User: The target is a short-chain dehydrogenase/reductase from the Terrabacteria group, possibly just one domain: MTKTILITGTSSGLGKGTARLFAHEGWNVVATMRRPEEERDLVQLPNVLVTRLDVQDRVSIVSAIEAAIARFERIDAVFKVVRRQ

The starting binder is this nanobody: QVQLVESGGGLVQAGGSLRLSCAASESLRRFQAMGWFRQAPGPEREFVATINIYDDYTYYRNSVKGRFTISRDNAKNTVYLQMNNMKPEDTAVYYCAAGPNAYIDEASGYAYWGQGTQVTVSS

A model of the two together, with the target as the first chain:
């Protein structure tokens, strides 16, 4: 059964690198970021859902979780990258 | 075997409105994104709007923000483009596109395409 990880802050080098690593290791990845329309690399990976999450916008947090469940049916882990910007 | 069929194109006066529909032959959940592109008489197909099927986040070309709205109806396997306050520069063939990944504003990121529908805005 394929596990799913939700990762915040994936527009940065650390978060993006973590998302790629988990996707390569066979996980489903929910890669979240404030401005998903600017993402060009992760969107090309088949088991990666790129979705908007702004920690200051509670609706976006709920929407990201709902999208993750709708796409992959489960969330097994959450990895929070907080180096901001 | 995925088929996308656009409808709703036509002639409209400047300032008018038109609603395009794109019916997919399969569930929209097969795709992560659907979007609209357009090609004017001239060289290049340009991005108009996209919607992420799973979170409903929308993204628009700057020149259409506030005038165009993309939406979806999963029960009908259909995506819409509501075009308001239309301008002569909106004249183009409009193409529906669907892809495996969301938020792509380049045509190369979309795997499935409709045949296009002509929209003409007269002044």
């Amino acid at each position: 059964m394929t596990k799913t990880i939700l990762i915040t802050g994936t527009s940065s080098g650390l978060g993006k690198g973590t998302a790629r690593l988990f996707a390569h290791e066979g996980w489903n990845v929910v890669a979240t970021m404030r401005r998903p329309e600017e993402e060009r690399d992760l969107v090309q990976l088949p088991n990666v859902l790129v979705t908007r999450l702004d920690v200051q916008d509670r609706v976006s947090i709920v929407s990201a979780i709902e999208a993750a469940i709708a796409r992959f049916e489960r969330i097994d882990a959450v990895f929070k990258v907080v180096r901001r910007q | 075997q995925v088929q996308l069929v656009e409808s709703g194109g036509g002639l409209v006066q400047a300032g008018g409105s038109l609603r395009l529909s794109c019916a997919a032959s399969e569930s929209l959940r097969r795709f992560q994104a659907m979007g609209w592109f357009r090609q004017a008489p001239g060289p290049e197909r340009e991005f108009v709007a996209t919607i992420n099927i799973y979170d409903d986040y929308t993204y628009y070309r700057n020149s259409v923000k506030g005038r165009f709205t993309i939406s979806r109806d999963n029960a009908k396997n259909t995506v819409y483009l509501q075009m308001n306050n239309m301008k002569p520069e909106d004249t183009a063939v409009y193409y529906c596109a669907a892809g495996p990944n969301a938020y792509i504003d380049e045509a190369s990121g979309y795997a499935y395409w409709g045949q296009g529908t002509q929209v003409t805005v007269s002044s």

How does it sit?

Model: Numbered sequentially along each chain, binder Gln32 in CDR1 and Asn52 in CDR2 hydrogen-bond to the backbone of a target strand, at Val48 and Val50. Binder Tyr54 lies against target Leu49 and the helix bearing Ala67, Ala70 and Arg71. Binder Tyr57, Tyr59 and Tyr103 gather around target Pro36 and Glu37, while Asp105 in CDR3 forms a salt bridge with target Arg40. All structures and outcomes here are computed predictions, untested by experiment. Each candidate is compared with the reference, the best design so far.

User: Binder Tyr54 rests on that helix, Tyr57 touches target Pro36, Glu37 and Arg52, and Asn101 meets target Val43. Do Tyr54Asn, Tyr57Phe and Asn101Asp improve binding?

Model: No, predicted binding is worse, with no reliable pose. Losing a ring at 54 or the hydrogen-bonding hydroxyl at 57 could matter, but the three substitutions cannot be separated.

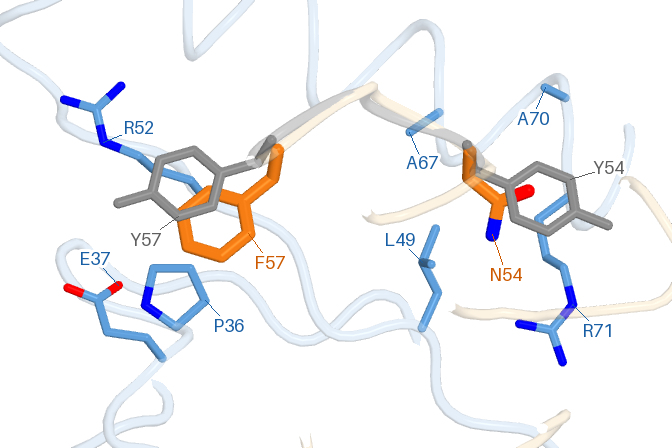
Tyr57Phe and Tyr54Asn overlaid on the reference pose near target Glu37 and Ala70, with old side chains gray, new ones orange and target residues blue. The close-ups each come from a single predicted structure, whose polar contacts are dashed; the description keeps to bonds found in a majority of the models.

User: Binder Gln32 contacts target Val48 and Leu49. Would Gln32Asn with Tyr57Ile and Asn101Thr be stronger or weaker?

Model: Weaker, the prediction suggests, and its placement is uncertain. A shorter amide may miss the strand, and isoleucine cannot repeat the tyrosine's hydrogen bond to target Glu37.

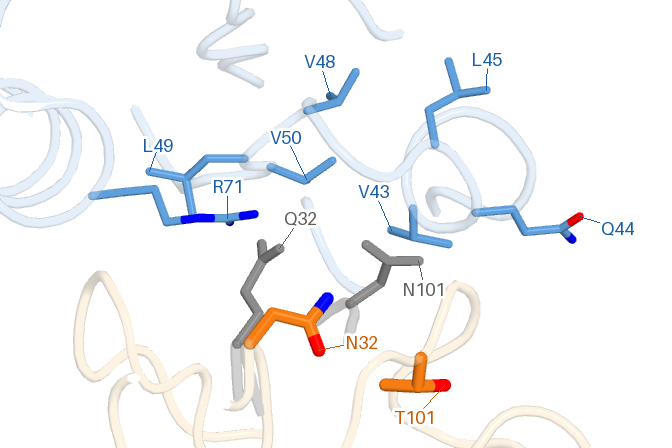
Gln32Asn and Asn101Thr overlaid on the reference pose near target Val43, Val48 and Leu49.

User: How does Tyr57Arg alone stack up, replacing the ring against target Pro36 and Arg52?

Model: Behind the reference in predicted binding, without a dependable pose. Arginine might pair with target Glu37, but it gives up aromatic packing and brings positive charge toward target Arg52.

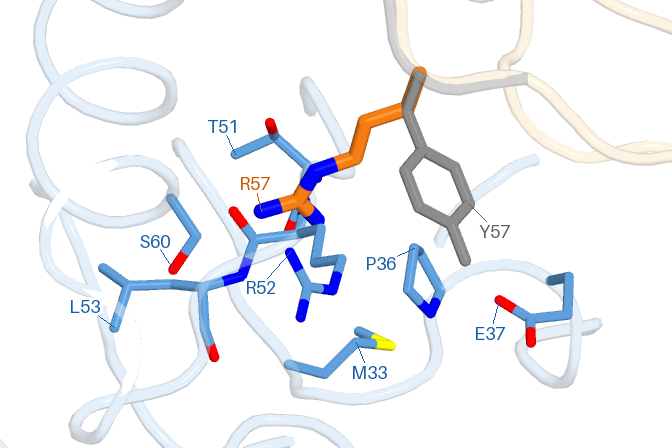
Tyr57Arg overlaid on the reference pose near target Pro36, Glu37 and Arg52.

User: Binder Arg29 only grazes target Ala70. Would Arg29Phe outcompete the reference?

Model: No, it is expected to lose, and no clear pose emerges. So faint a contact does not explain the loss.

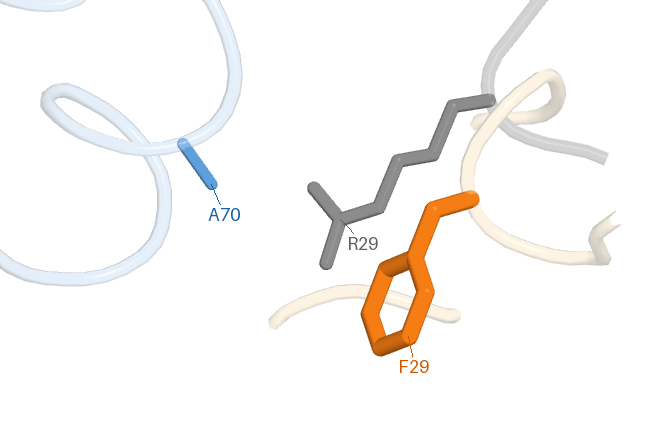
Arg29Phe beside target Ala70.

User: Binder Gln32 bonds to the strand, Pro100 has no steady contact, and Tyr103 covers target Pro36 and Glu37. What's the verdict on Gln32His, Pro100Arg and Tyr103Phe?

Model: Favorable: stronger predicted binding, so this becomes the reference. The pose shifts. His32 packs against target Leu49 and Thr51 and bonds to the Val50 backbone. Phe103 keeps the old packing and adds a backbone bond to target Glu37, while Arg100 merely brushes target Leu49 and Arg71.

Binder Asn101 now hydrogen-bonds to target Val50, backbone to backbone, and to Arg71. Binder Asn52 loses its strand bond, and Tyr54 leaves target Leu49 and Arg71. A better grip on the strand may explain the gain, though no single substitution can claim it.

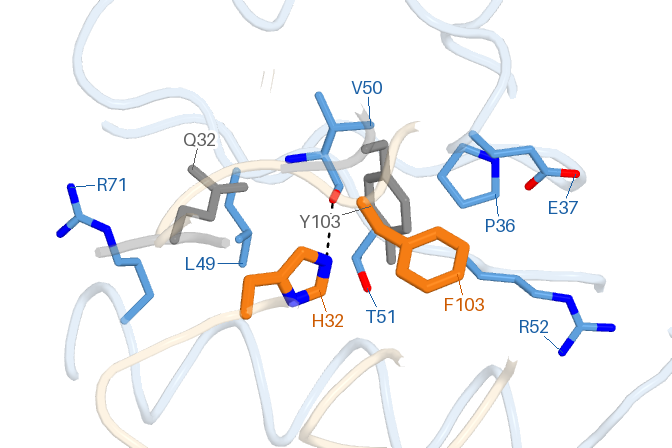
Tyr103Phe and Gln32His with target Pro36, Glu37, Leu49, Val50 and Thr51.

User: Now binder Asn52 skims target Thr51, Tyr54 covers Ala67 and Ala70, and Asp55 rests on Ser63. Are Asn52Arg, Tyr54Trp and Asp55Pro tolerated without loss of affinity?

Model: No, predicted affinity falls sharply, leaving no trustworthy pose. Two bulkier side chains and a rigid proline may distort how CDR2 fits.

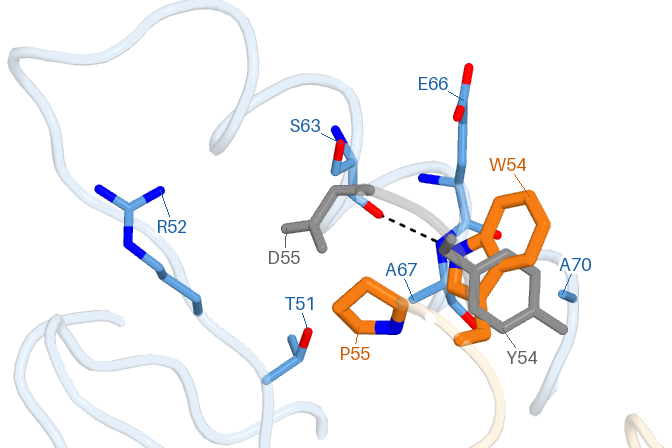
Tyr54Trp and Asp55Pro near target Ser63, Ala67 and Ala70.

User: At those same helix contacts, do Tyr54Phe and Asp55Ser make it bind better?

Model: No, it is predicted to bind far worse, with no settled placement. The pair removes a hydroxyl and a negative charge from CDR2, but the old contacts offer no clear explanation.

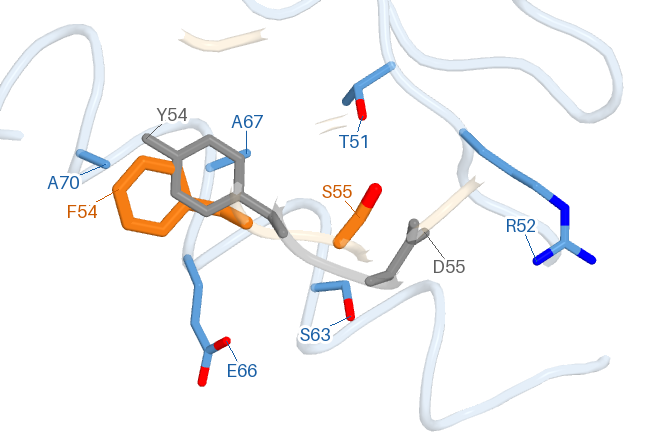
Tyr54Phe and Asp55Ser near target Ser63, Ala67 and Ala70.

User: In this reference, binder Tyr57 leans on target Arg52. Would Tyr57Gly be stronger or weaker?

Model: Much weaker, by prediction, and the pose becomes unreliable. Glycine removes the side chain and loosens the backbone. Together with the arginine result, this suggests the ring matters.

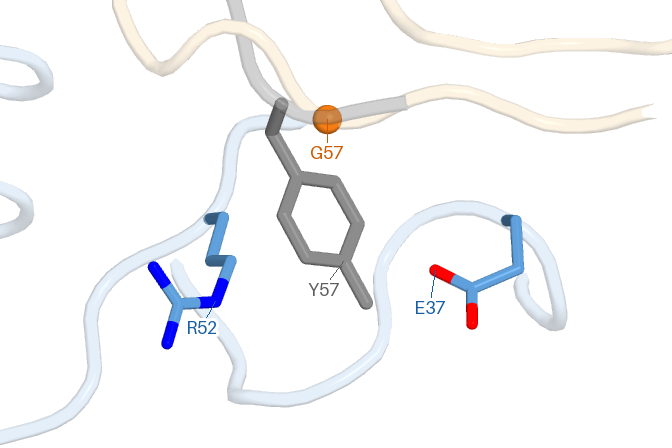
Tyr57Gly beside target Glu37 and Arg52.

User: Binder Tyr54 and Asp55 meet the helix, and Ile104 touches target Val43. How do Tyr54Trp, Asp55Arg and Ile104Arg compare?

Model: Far behind in the prediction, with no convincing pose. Two added arginines may suit this site poorly, since it already has several, and tryptophan may be too large.

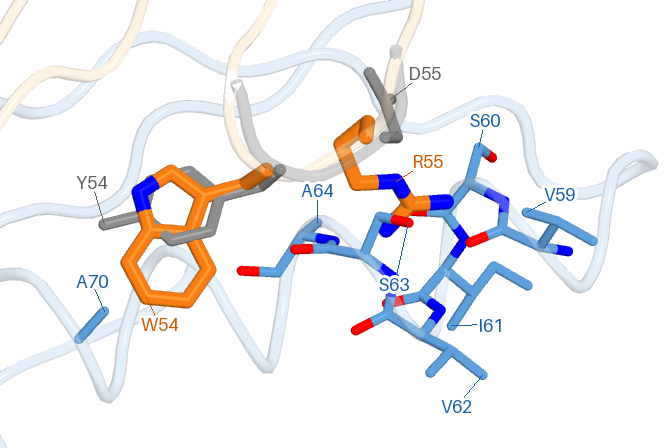
Tyr54Trp and Asp55Arg overlaid on the reference pose near target Ser63 and Ala70.

User: Binder Tyr57 contacts target Arg52, Asn101 bonds to Val50 and Arg71, and Ile104 meets Val43. Would Tyr57Asn, Asn101Asp and Ile104Ser outcompete the reference?

Model: No, they are expected to lose heavily, and placement is uncertain. Aspartate could in principle attract target Arg71, but losing the ring at 57 may outweigh any benefit.

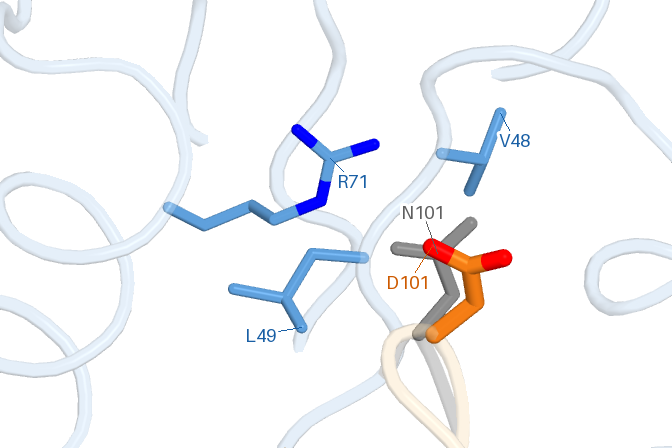
Asn101Asp overlaid on the reference pose near target Val48, Leu49 and Arg71.

User: Binder Tyr59 touches target Glu37, Phe103 contacts Pro36 and Glu37, and Glu106 forms a salt bridge with Arg40. What's the verdict on Tyr59Phe, Phe103Pro and Glu106Arg?

Model: Unfavorable: weaker predicted binding and no firm pose. The charge reversal probably repels target Arg40, and proline may disturb the backbone bond to Glu37.

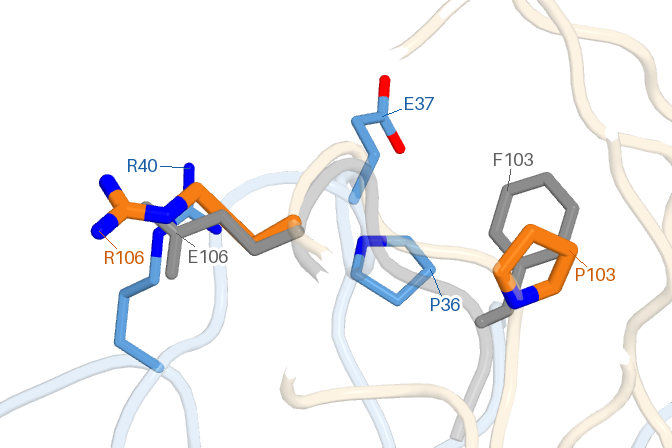
Phe103Pro and Glu106Arg with target Pro36, Glu37 and Arg40.

User: Binder Asp55 rests on target Ser63, Arg100 brushes Leu49 and Arg71, and Glu106 pairs with Arg40. Are Asp55Thr, Arg100Gln and Glu106Asn tolerated?

Model: No, much of the predicted affinity is lost, along with a clear pose. Removing two acids may weaken attraction to this arginine-rich surface, though the cause is not isolated.

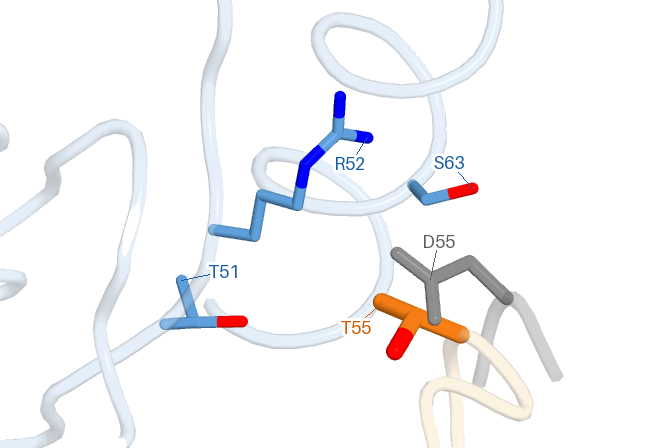
Asp55Thr near target Thr51, Arg52 and Ser63.

User: Binder Asn52 skims target Thr51, Asp55 meets Ser63, and Gly109 has no lasting contact. Do Asn52Asp, Asp55Ser and Gly109Leu improve binding?

Model: Yes, predicted binding goes up, and all three enter the reference. Asp52 hydrogen-bonds to target Thr51, Ser55 only grazes Ser63, and Leu109 adds hydrophobic contact with Val43. Binder Tyr57 regains target Pro36 and Glu37, while Glu106 loses its salt bridge. Ser55 also appeared in a losing candidate, so perhaps it works here because Asp52 keeps an acid in CDR2.

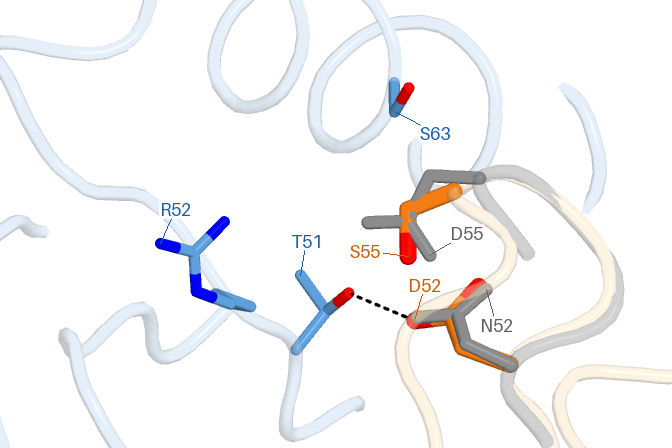
Asp55Ser and Asn52Asp with target Thr51, Arg52 and Ser63.

User: Binder Tyr54 now covers target Glu66, Ala67 and Ala70, Tyr57 spans Pro36, Glu37 and Arg52, and Ile104 touches Glu37 and Val43. Would Tyr54His, Tyr57Asn and Ile104Pro be stronger or weaker?

Model: Far weaker, the prediction indicates, with no reliable placement. Both tyrosines give way to smaller polar residues, probably costing packing, and proline may strain CDR3.

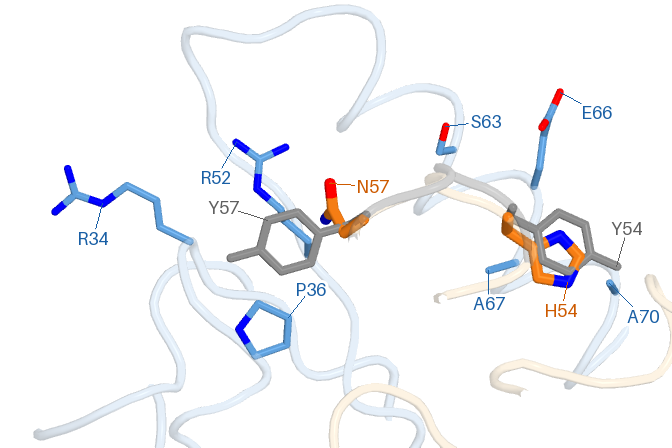
Tyr54His and Tyr57Asn overlaid on the reference pose near target Pro36, Arg52, Ala67 and Ala70.

User: With binder Tyr54 on that helix and Phe103 against target Pro36 and Glu37, how do Tyr54Phe and Phe103Ile stack up?

Model: Ahead in predicted binding, so both are kept. Phe54 retains the helix contacts and adds a backbone hydrogen bond to target Ser63. Ile103 only brushes target Pro36, Glu37 and Val50, and binder His32 gains a bond to Thr51. A nonpolar ring plausibly suits the two alanines, but Phe54 lost earlier alongside Ser55, so the surrounding residues appear to matter.

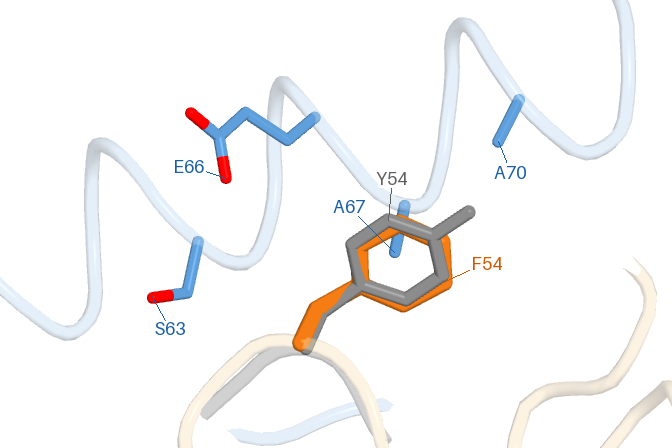
Tyr54Phe with target Ser63, Glu66, Ala67 and Ala70.

User: Binder Asp105 forms a salt bridge with target Arg40. Would Asp105Tyr outcompete the reference?

Model: No, it is predicted to lose badly, with no dependable pose. Neutral, bulky tyrosine cannot form that salt bridge, which suggests the charge pair anchors CDR3.

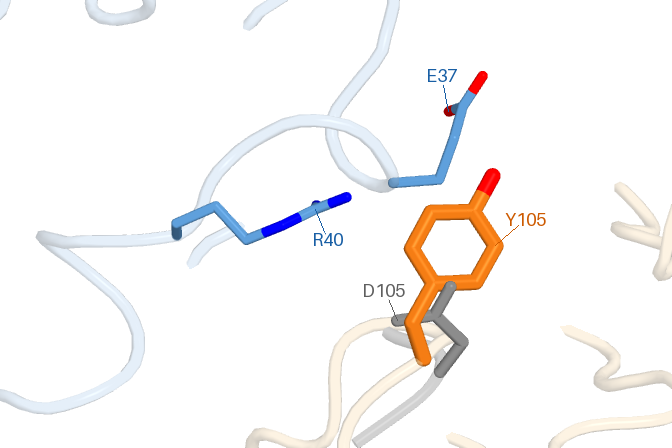
Asp105Tyr beside target Glu37 and Arg40.

User: Binder Ile104 lies against target Arg40 and Val43. What's the verdict on Ile104Thr?

Model: Favorable: stronger computed binding, making it the reference. Thr104 barely reaches target Arg40, but binder Ile103 settles onto Pro36 and Glu106 recovers its salt bridge with Arg40. The smaller side chain may let its neighbors fit better.

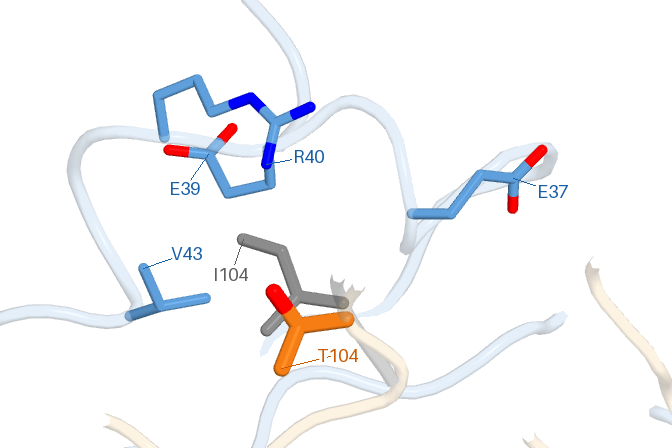
Ile104Thr near target Glu37, Arg40 and Val43.

User: Binder His32 bonds to target Val50 and Thr51, Asn101 to Val50 and Arg71, and Ile103 touches Pro36. Are His32Leu, Asn101Tyr and Ile103Glu tolerated?

Model: No, predicted affinity drops steeply and the pose is unresolved. Leucine cannot make histidine's hydrogen bonds, tyrosine may crowd the strand, and glutamate brings like charge near target Glu37. Any of these could contribute.

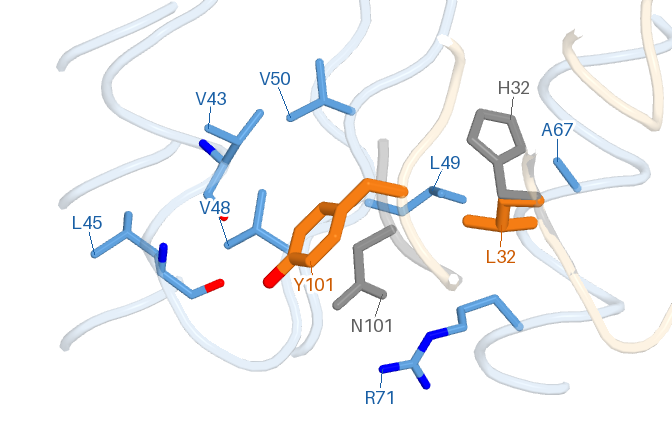
His32Leu and Asn101Tyr overlaid on the reference pose near target Leu49, Val50 and Arg71.

User: Which design is best overall, and what does this target want?

Model: The best is the Ile104Thr candidate, with a confidently modelled interface and far better predicted binding than the start: QVQLVESGGGLVQAGGSLRLSCAASESLRRFHAMGWFRQAPGPEREFVATIDIFSDYTYYRNSVKGRFTISRDNAKNTVYLQMNNMKPEDTAVYYCAAGRNAITDEASLYAYWGQGTQVTVSS

It carries Gln32His, Asn52Asp, Tyr54Phe, Asp55Ser, Pro100Arg, Tyr103Ile, Ile104Thr and Gly109Leu.

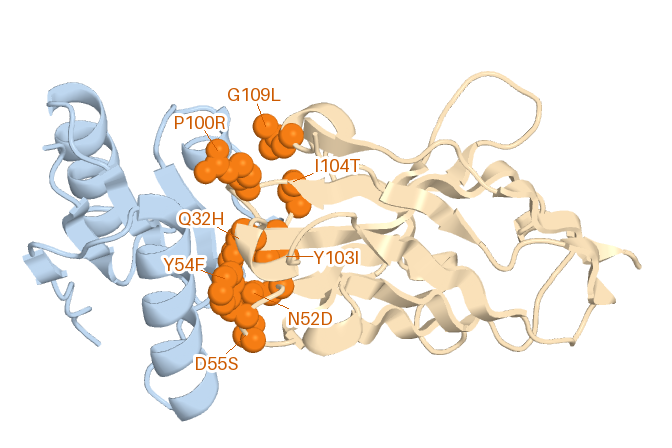
The final complex, with the target pale blue, the binder pale orange and side chains that differ from the start as orange spheres.

The predictions favor hydrogen bonds to the target's strand, from binder His32 to Val50 and Thr51 and from Asn101's backbone to Val50. On either side they favor aromatic rings: binder Phe54 on the helix at Ala67 and Ala70, and Tyr57 across Pro36, Glu37 and Arg52. In CDR3 they favor acids at 105 and 106 facing target Arg40, a modest threonine at 104, and nonpolar contact from Ile103 to target Pro36 and from Ala102 and Leu109 to target Val43. Binder Arg100 sits near like-charged target Arg71, and its own value is unproven.

Single substitutions argue most clearly against losing the ring at 57 or the acid at 105. Evidence from combinations is less certain, but discourages tryptophan or small polar residues at 54, new prolines in the contact loops, and positive charge facing target Arg40.